# Substitutions in an antibody Fv against a plasmid stabilization protein

The target, a plasmid stabilization protein from Pseudomonadota: MKLSYEFNPIAEIELEQAVEYYESLLPGKGQELLDVAEEAIDFICTHPEASECRRGNIRSKVLLPAHRWHYTIHYRIKGEMILILAFAHQKQQPYYWLSRQ

The starting Fv, with each chain numbered sequentially: VH: DVQLQESGPSLVKPSQTLSLTCSVTGDDIALNSWSWIRKFPGNRLEYMGYVAFDGVIAYNPSLKSRISITRDTSKNQYYLDLNSVTTEDTATYYCANTDGEYWGQGTLVTVSA VL: DIVLTQSPATLSVTPGNSVSLSCRASQSIEKYLHWYQQKSHESPRLLIKYASERASGIPSRFRGRGRGTRFRLSINSVETEDFGMYFCQQVYTTNLTFGGGTKLEIK

Here is the predicted structure of the unmutated complex.
Amino acid sequence: MKLSYEFNPIAEIELEQAVEYYESLLPGKGQELLDVAEEAIDFICTHPEASECRRGNIRSKVLLPAHRWHYTIHYRIKGEMILILAFAHQKQQPYYWLSRQ
Amino acid sequence: DVQLQESGPSLVKPSQTLSLTCSVTGDDIALNSWSWIRKFPGNRLEYMGYVAFDGVIAYNPSLKSRISITRDTSKNQYYLDLNSVTTEDTATYYCANTDGEYWGQGTLVTVSA
Amino acid sequence: DIVLTQSPATLSVTPGNSVSLSCRASQSIEKYLHWYQQKSHESPRLLIKYASERASGIPSRFRGRGRGTRFRLSINSVETEDFGMYFCQQVYTTNLTFGGGTKLEIK
């Protein structure tokens, strides 16, 4: 059973900004990132408990392949729904998104 | 028509730093990820590390604090520094894009007193 | 670290025959495996990316398959130009480790 999902508003902005950045560097690169991110979200929604659990109910899914994409999706399971808390570049401060709901 | 060329010394003394340059033509290095790989006598390949187009760097844990990979986008070059070399660092060193599509011809570096 | 074990270490074949080379990963790497050929005095040449996708310009006699921990490279009707070393590389993590190689030689 595939769960539904929603973005925290800041996480949605993070994804949109990352896509726009890569697209400005090279046409098509932003779409490539978006495709990889959508695949990761689909995995999360299909297998919500497969990813590593870090702080209580917060889980993390690294975008693959890890040498090409340096982003992690942080999320939690809220009832029958996935709440995406962050689309985090790995150079950002660890846990900067921790207060998001 | 991307081409990579390694350059640097062919002989380095133990305890010194091995420094290599990869010069890239036909591509903008700011838009790709770039690796160093070495081949030991006996045909063993060892991945050394990369610098990604977004600036993230990763190294082989076995090379820990001895290795540094950097780039200069204005010169379209990227670099390898390997500190405190021993004779066990004797190898052919390759630069390549991280996806493995383009490789330099390789440069033999011998570490000997 | 992910260890890639290639077997056999050496494979002797008569041109025209088919061969299959093995690469086993110490943990699942999904499809994130590349195959390379390296002939004497040449740089590695990318043959197969992501387990099964032939790289540009690679003849159709080279075929990759596998997922998870077990991967194979098949060469249908080996040609004399195919002799040399073959390496697998995992591209799942940020340390893109190579296997120990298989030498393909004339029987």

All structures and binding outcomes here come from computational prediction, and none has been measured in an assay.

## Light L96H

Light L96, in CDR-L3, packs against target H67. Against this target, L96H makes for a worse predicted binder, so leucine stays. The mutant has no reliable pose to inspect, but a polar ring may be a poor replacement for an aliphatic surface beside H67.

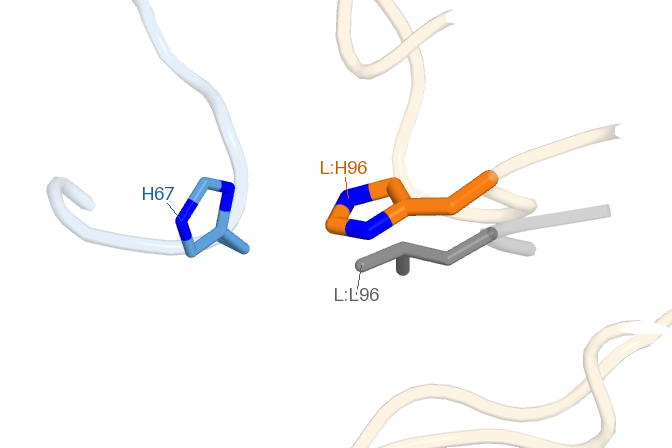
Light L96H beside target H67, with the old side chain gray, the new one orange and the target blue. Each close-up shows one of several predicted models, with close polar atoms joined by dashes; the description keeps to bonds found in a majority of the models.

## Heavy L31Y

Heavy L31, in CDR-H1, only grazes target L25. Between the parent and L31Y, the prediction favors neither. The tyrosine lies against target L26, but this contact apparently adds little, and the parent is kept.

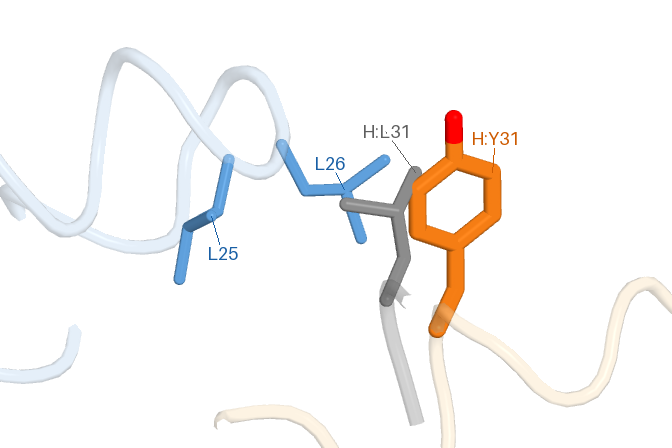
Heavy L31Y with target L25 and L26.

## Heavy D99E

Heavy D99, in CDR-H3, forms a salt bridge with target R68. Given D99E, the Fv is predicted to bind no differently. Glutamate makes the same bridge, suggesting that either length of acidic side chain can reach the flexible arginine. Aspartate stays.

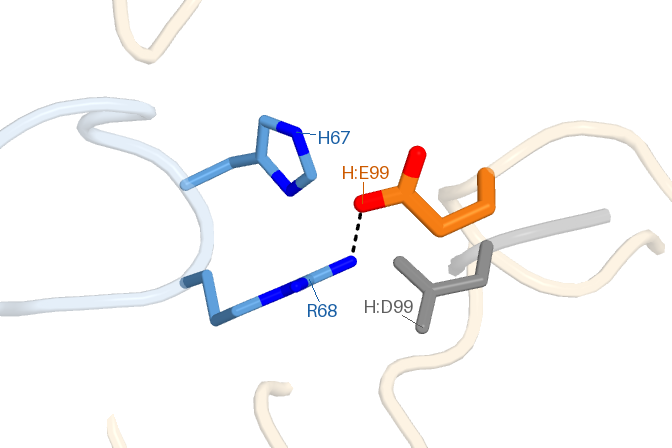
Heavy D99E with target H67 and R68.

## Light Y32K

Light Y32, in CDR-L1, rests on target L64 and P65. Y32K makes for a much worse binder in the model and is dropped. No dependable pose emerges. Presumably these nonpolar loop residues are better covered by a broad ring than by a thin, charged chain.

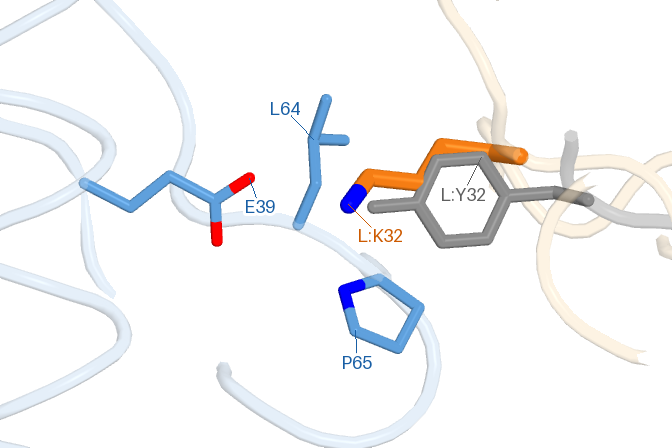
Light Y32K with target E39, L64 and P65.

## Heavy T98N

Heavy T98, in CDR-H3, sits against target H67. Of the parent and T98N, neither is the better predicted binder. Asparagine only brushes H67, so a looser contact can evidently be tolerated, at least with this side chain. Threonine is retained.

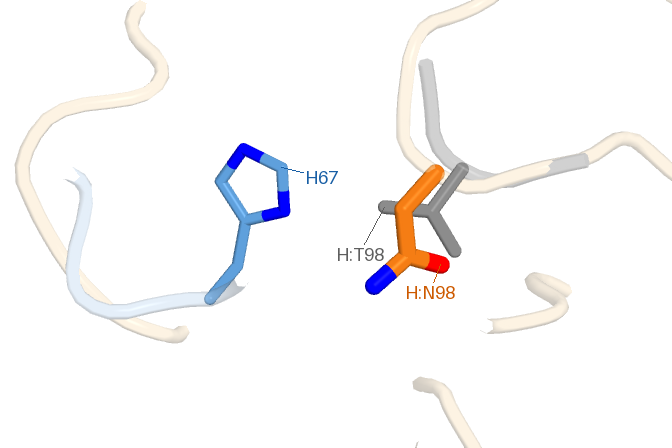
Heavy T98N with target H67.

## Heavy F53I

Heavy F53, in CDR-H2, packs against target Y22, L25 and K29. With F53I, the Fv is expected to bind far better, and this mutant becomes the parent.

Isoleucine makes only light contact with those residues and target Y21, while light Y50 gains a hydrogen bond to target R68. Local packing does not explain the gain. Perhaps the ring is too bulky against the target helix, and a smaller hydrophobic group lets the whole Fv settle better.

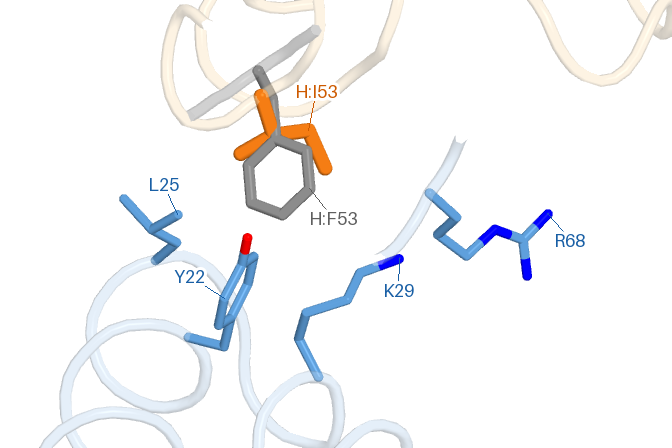
Heavy F53I with target Y22, L25, K29 and R68.

## Light E30L

Light E30, in CDR-L1, makes marginal contact with target L64. E30L leaves predicted binding essentially unchanged and is not kept. The new leucine is just as marginal, so the position probably lies too far out to benefit from a hydrophobic side chain.

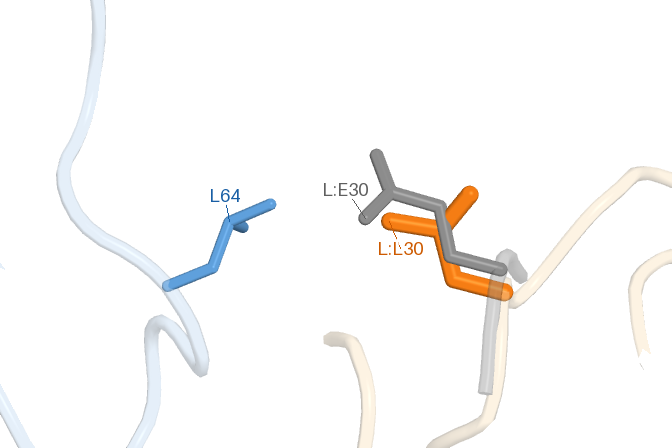
Light E30L with target L64.

## Light T94N

Light T94, in CDR-L3, packs against target A66. The model finds little to choose between the parent and T94N, so threonine stays. Asparagine merely skims target A66 and H67, while heavy Y50 picks up a hydrogen bond to target H70. The looser packing and the new bond may offset each other.

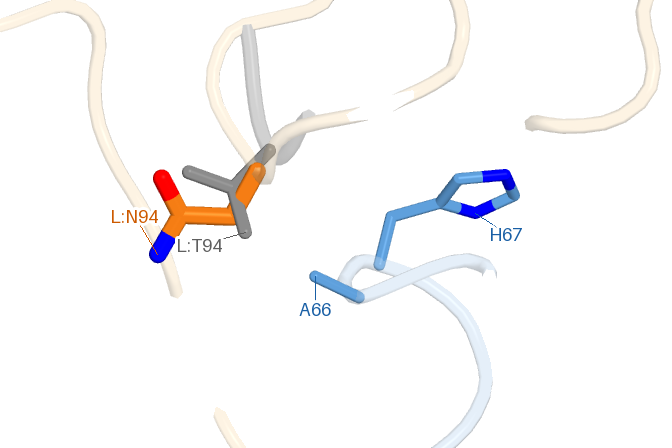
Light T94N with target A66 and H67.

## Heavy A52I

Heavy A52, in CDR-H2, is just within reach of target H67 and H70. Given A52I, the Fv is expected to bind far worse, and alanine is kept. The model cannot place this mutant with confidence. A plausible reading is that the gap beside the histidines fits a methyl group but little more.

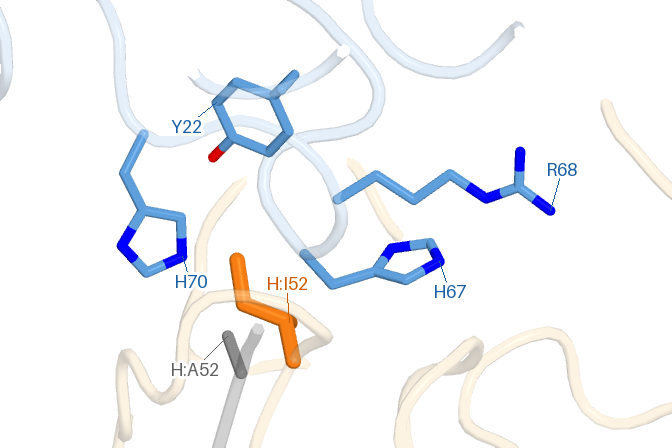
Heavy A52I with target Y22, H67, R68 and H70.

## Heavy D54M

Heavy D54, in CDR-H2, hydrogen bonds to target Y22, H70 and H89 and also leans on H70. D54M makes for a far worse predicted binder and is discarded.

Methionine packs against target Y21, Y22 and H89, and there is a backbone hydrogen bond with target K91, but the aspartate's network is gone. Light Y50 loses its bond to target R68 and light T94 its packing on target A66, although light E30 gains a salt bridge to target K61. Nonpolar packing seems a poor substitute for a carboxylate among these polar rings.

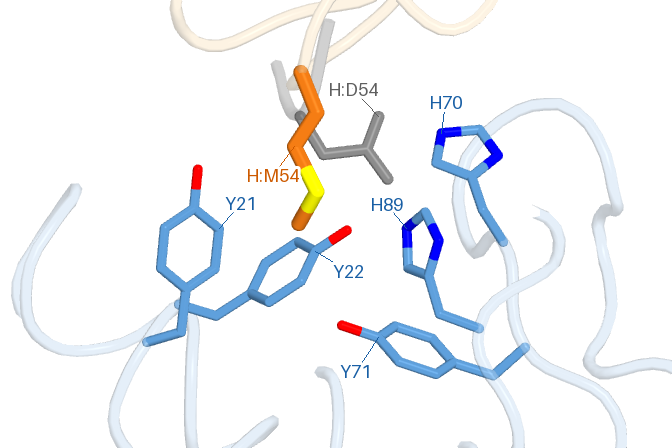
Heavy D54M with target Y21, Y22, H70, Y71 and H89.

## Heavy T98S

This substitution removes a methyl group from heavy T98, which contacts target H67. Of the two, the parent is the better predicted binder, and it stays.

Serine hardly reaches H67, and light Y50 loses its bond to target R68. New hydrogen bonds from heavy Y50 to target H70 and heavy D99 to target H67, plus a salt bridge from light E30 to target K61, do not compensate. Asparagine also loosens the H67 contact without a penalty, so the trouble may be serine's smaller size or the wider rearrangement.

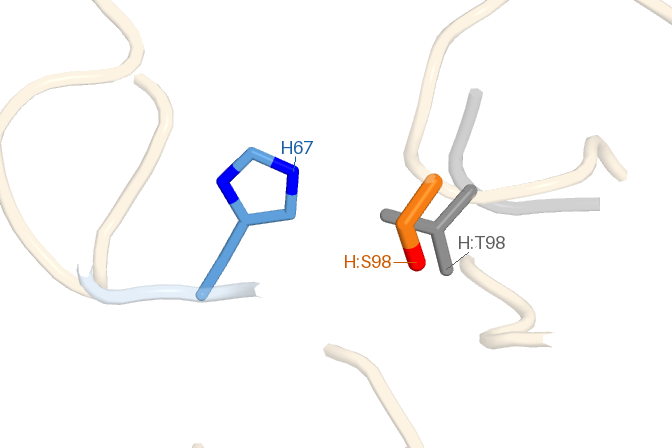
Heavy T98S with target H67.

## Light Y92I

Light Y92, in CDR-L3, lies against target L64. With Y92I, the Fv is predicted to bind better, and the substitution joins heavy F53I in the parent.

Isoleucine keeps the L64 contact, and its backbone now hydrogen bonds to that of target A66. Next door, light V91 gains a backbone hydrogen bond with target H67, and heavy L31 packs against target L26. The smaller, beta-branched residue probably lets CDR-L3 lie closer along the target loop.

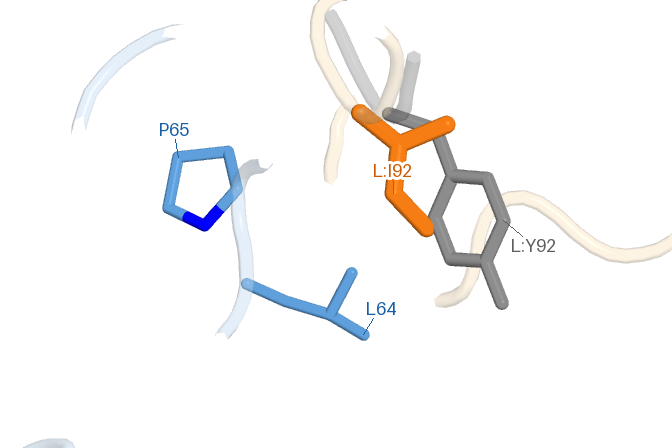
Light Y92I with target L64 and P65.

## Light A55L

Light A55, in CDR-L2, has no consistent contact with the target. A55L makes no real difference to predicted binding and is left out. Leucine makes no lasting contact either, as fits a position outside the interface.

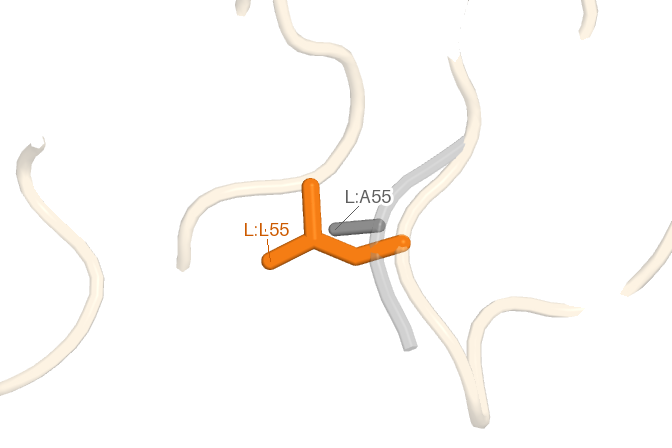
Light A55L, with no target residue near enough to draw.

## Light L96T

Light L96 still packs against target H67 in the current parent. Between that parent and L96T, the prediction favors the parent by a wide margin, so leucine remains.

Threonine keeps contact with H67, light V91 now packs there too, and heavy Y50 bonds to target H70. However, heavy D54 loses its packing on target Y21, and light Y50 its bond to target R68. Taken with L96H, this suggests that leucine's shape and nonpolar bulk help seat the target.

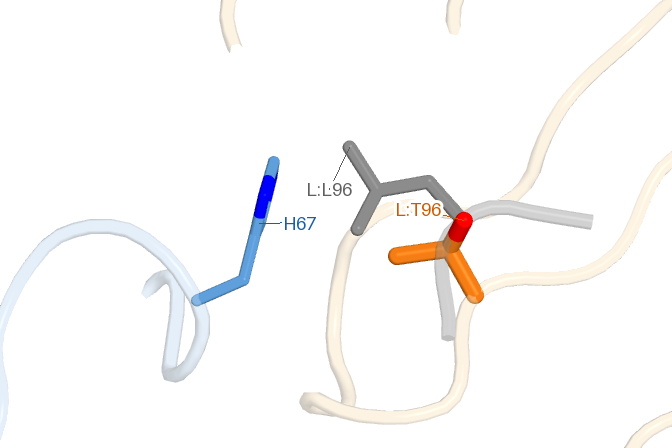
Light L96T with target H67.

## Light T94Q

Light T94 contacts target A66 in this parent as well. Given T94Q, the Fv is predicted to bind better, and the substitution is kept.

Glutamine preserves the packing and hydrogen bonds to both the A66 backbone and target Q90. Heavy Y50 adds hydrogen bonds to target H70 and the backbone of target H67. The H70 bond also appears in neutral and worse mutants, so the likelier explanation is reach: glutamine's extra methylene takes its amide to partners that asparagine misses.

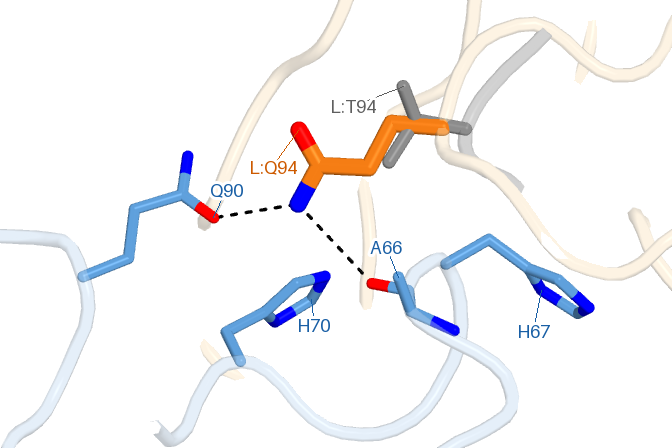
Light T94Q with target A66, H67, H70 and Q90.

## What this target wants from a binder

The best design carries heavy F53I, light Y92I and light T94Q. It has a confidently modelled interface and is predicted to bind far better than the starting Fv.

Its sequence: VH: DVQLQESGPSLVKPSQTLSLTCSVTGDDIALNSWSWIRKFPGNRLEYMGYVAIDGVIAYNPSLKSRISITRDTSKNQYYLDLNSVTTEDTATYYCANTDGEYWGQGTLVTVSA VL: DIVLTQSPATLSVTPGNSVSLSCRASQSIEKYLHWYQQKSHESPRLLIKYASERASGIPSRFRGRGRGTRFRLSINSVETEDFGMYFCQQVITQNLTFGGGTKLEIK

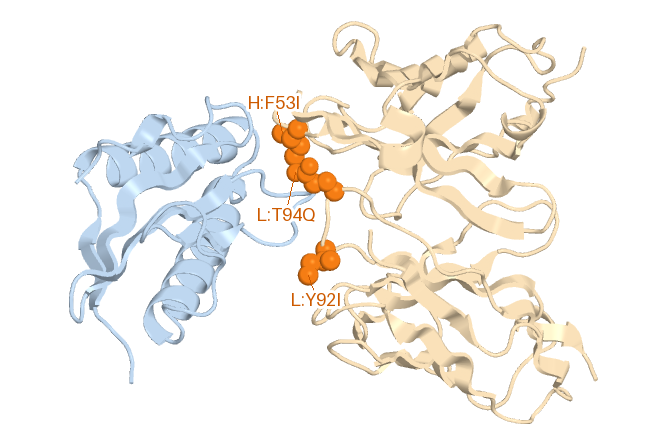
The final complex, with the target pale blue, the Fv pale orange and the substituted side chains as orange spheres.

The predictions favor a close fit around the target loop from L64 to H70. Light Y32 offers an aromatic face to L64 and P65, light I92 allows backbone pairing with A66, and light Q94 provides a long polar side chain that reaches A66 and Q90. Target H67 is surrounded by light L96, heavy Y50 and heavy T98. Target R68 takes an acid of either length at heavy 99 and a hydrogen bond from light Y50.

Toward the target helix, the model prefers a compact hydrophobic residue at heavy 53, where isoleucine packs against Y22 and L25 in the final design. Beside it, the carboxylate of heavy D54 ties together target Y22, H70 and H89.

The changes to avoid, by these predictions, are added bulk at heavy 52, methionine at heavy 54, serine at heavy 98, lysine at light 32 and polar replacements for light L96. The larger or more hydrophobic residues tried at heavy 31, light 30 and light 55 bring no predicted gain.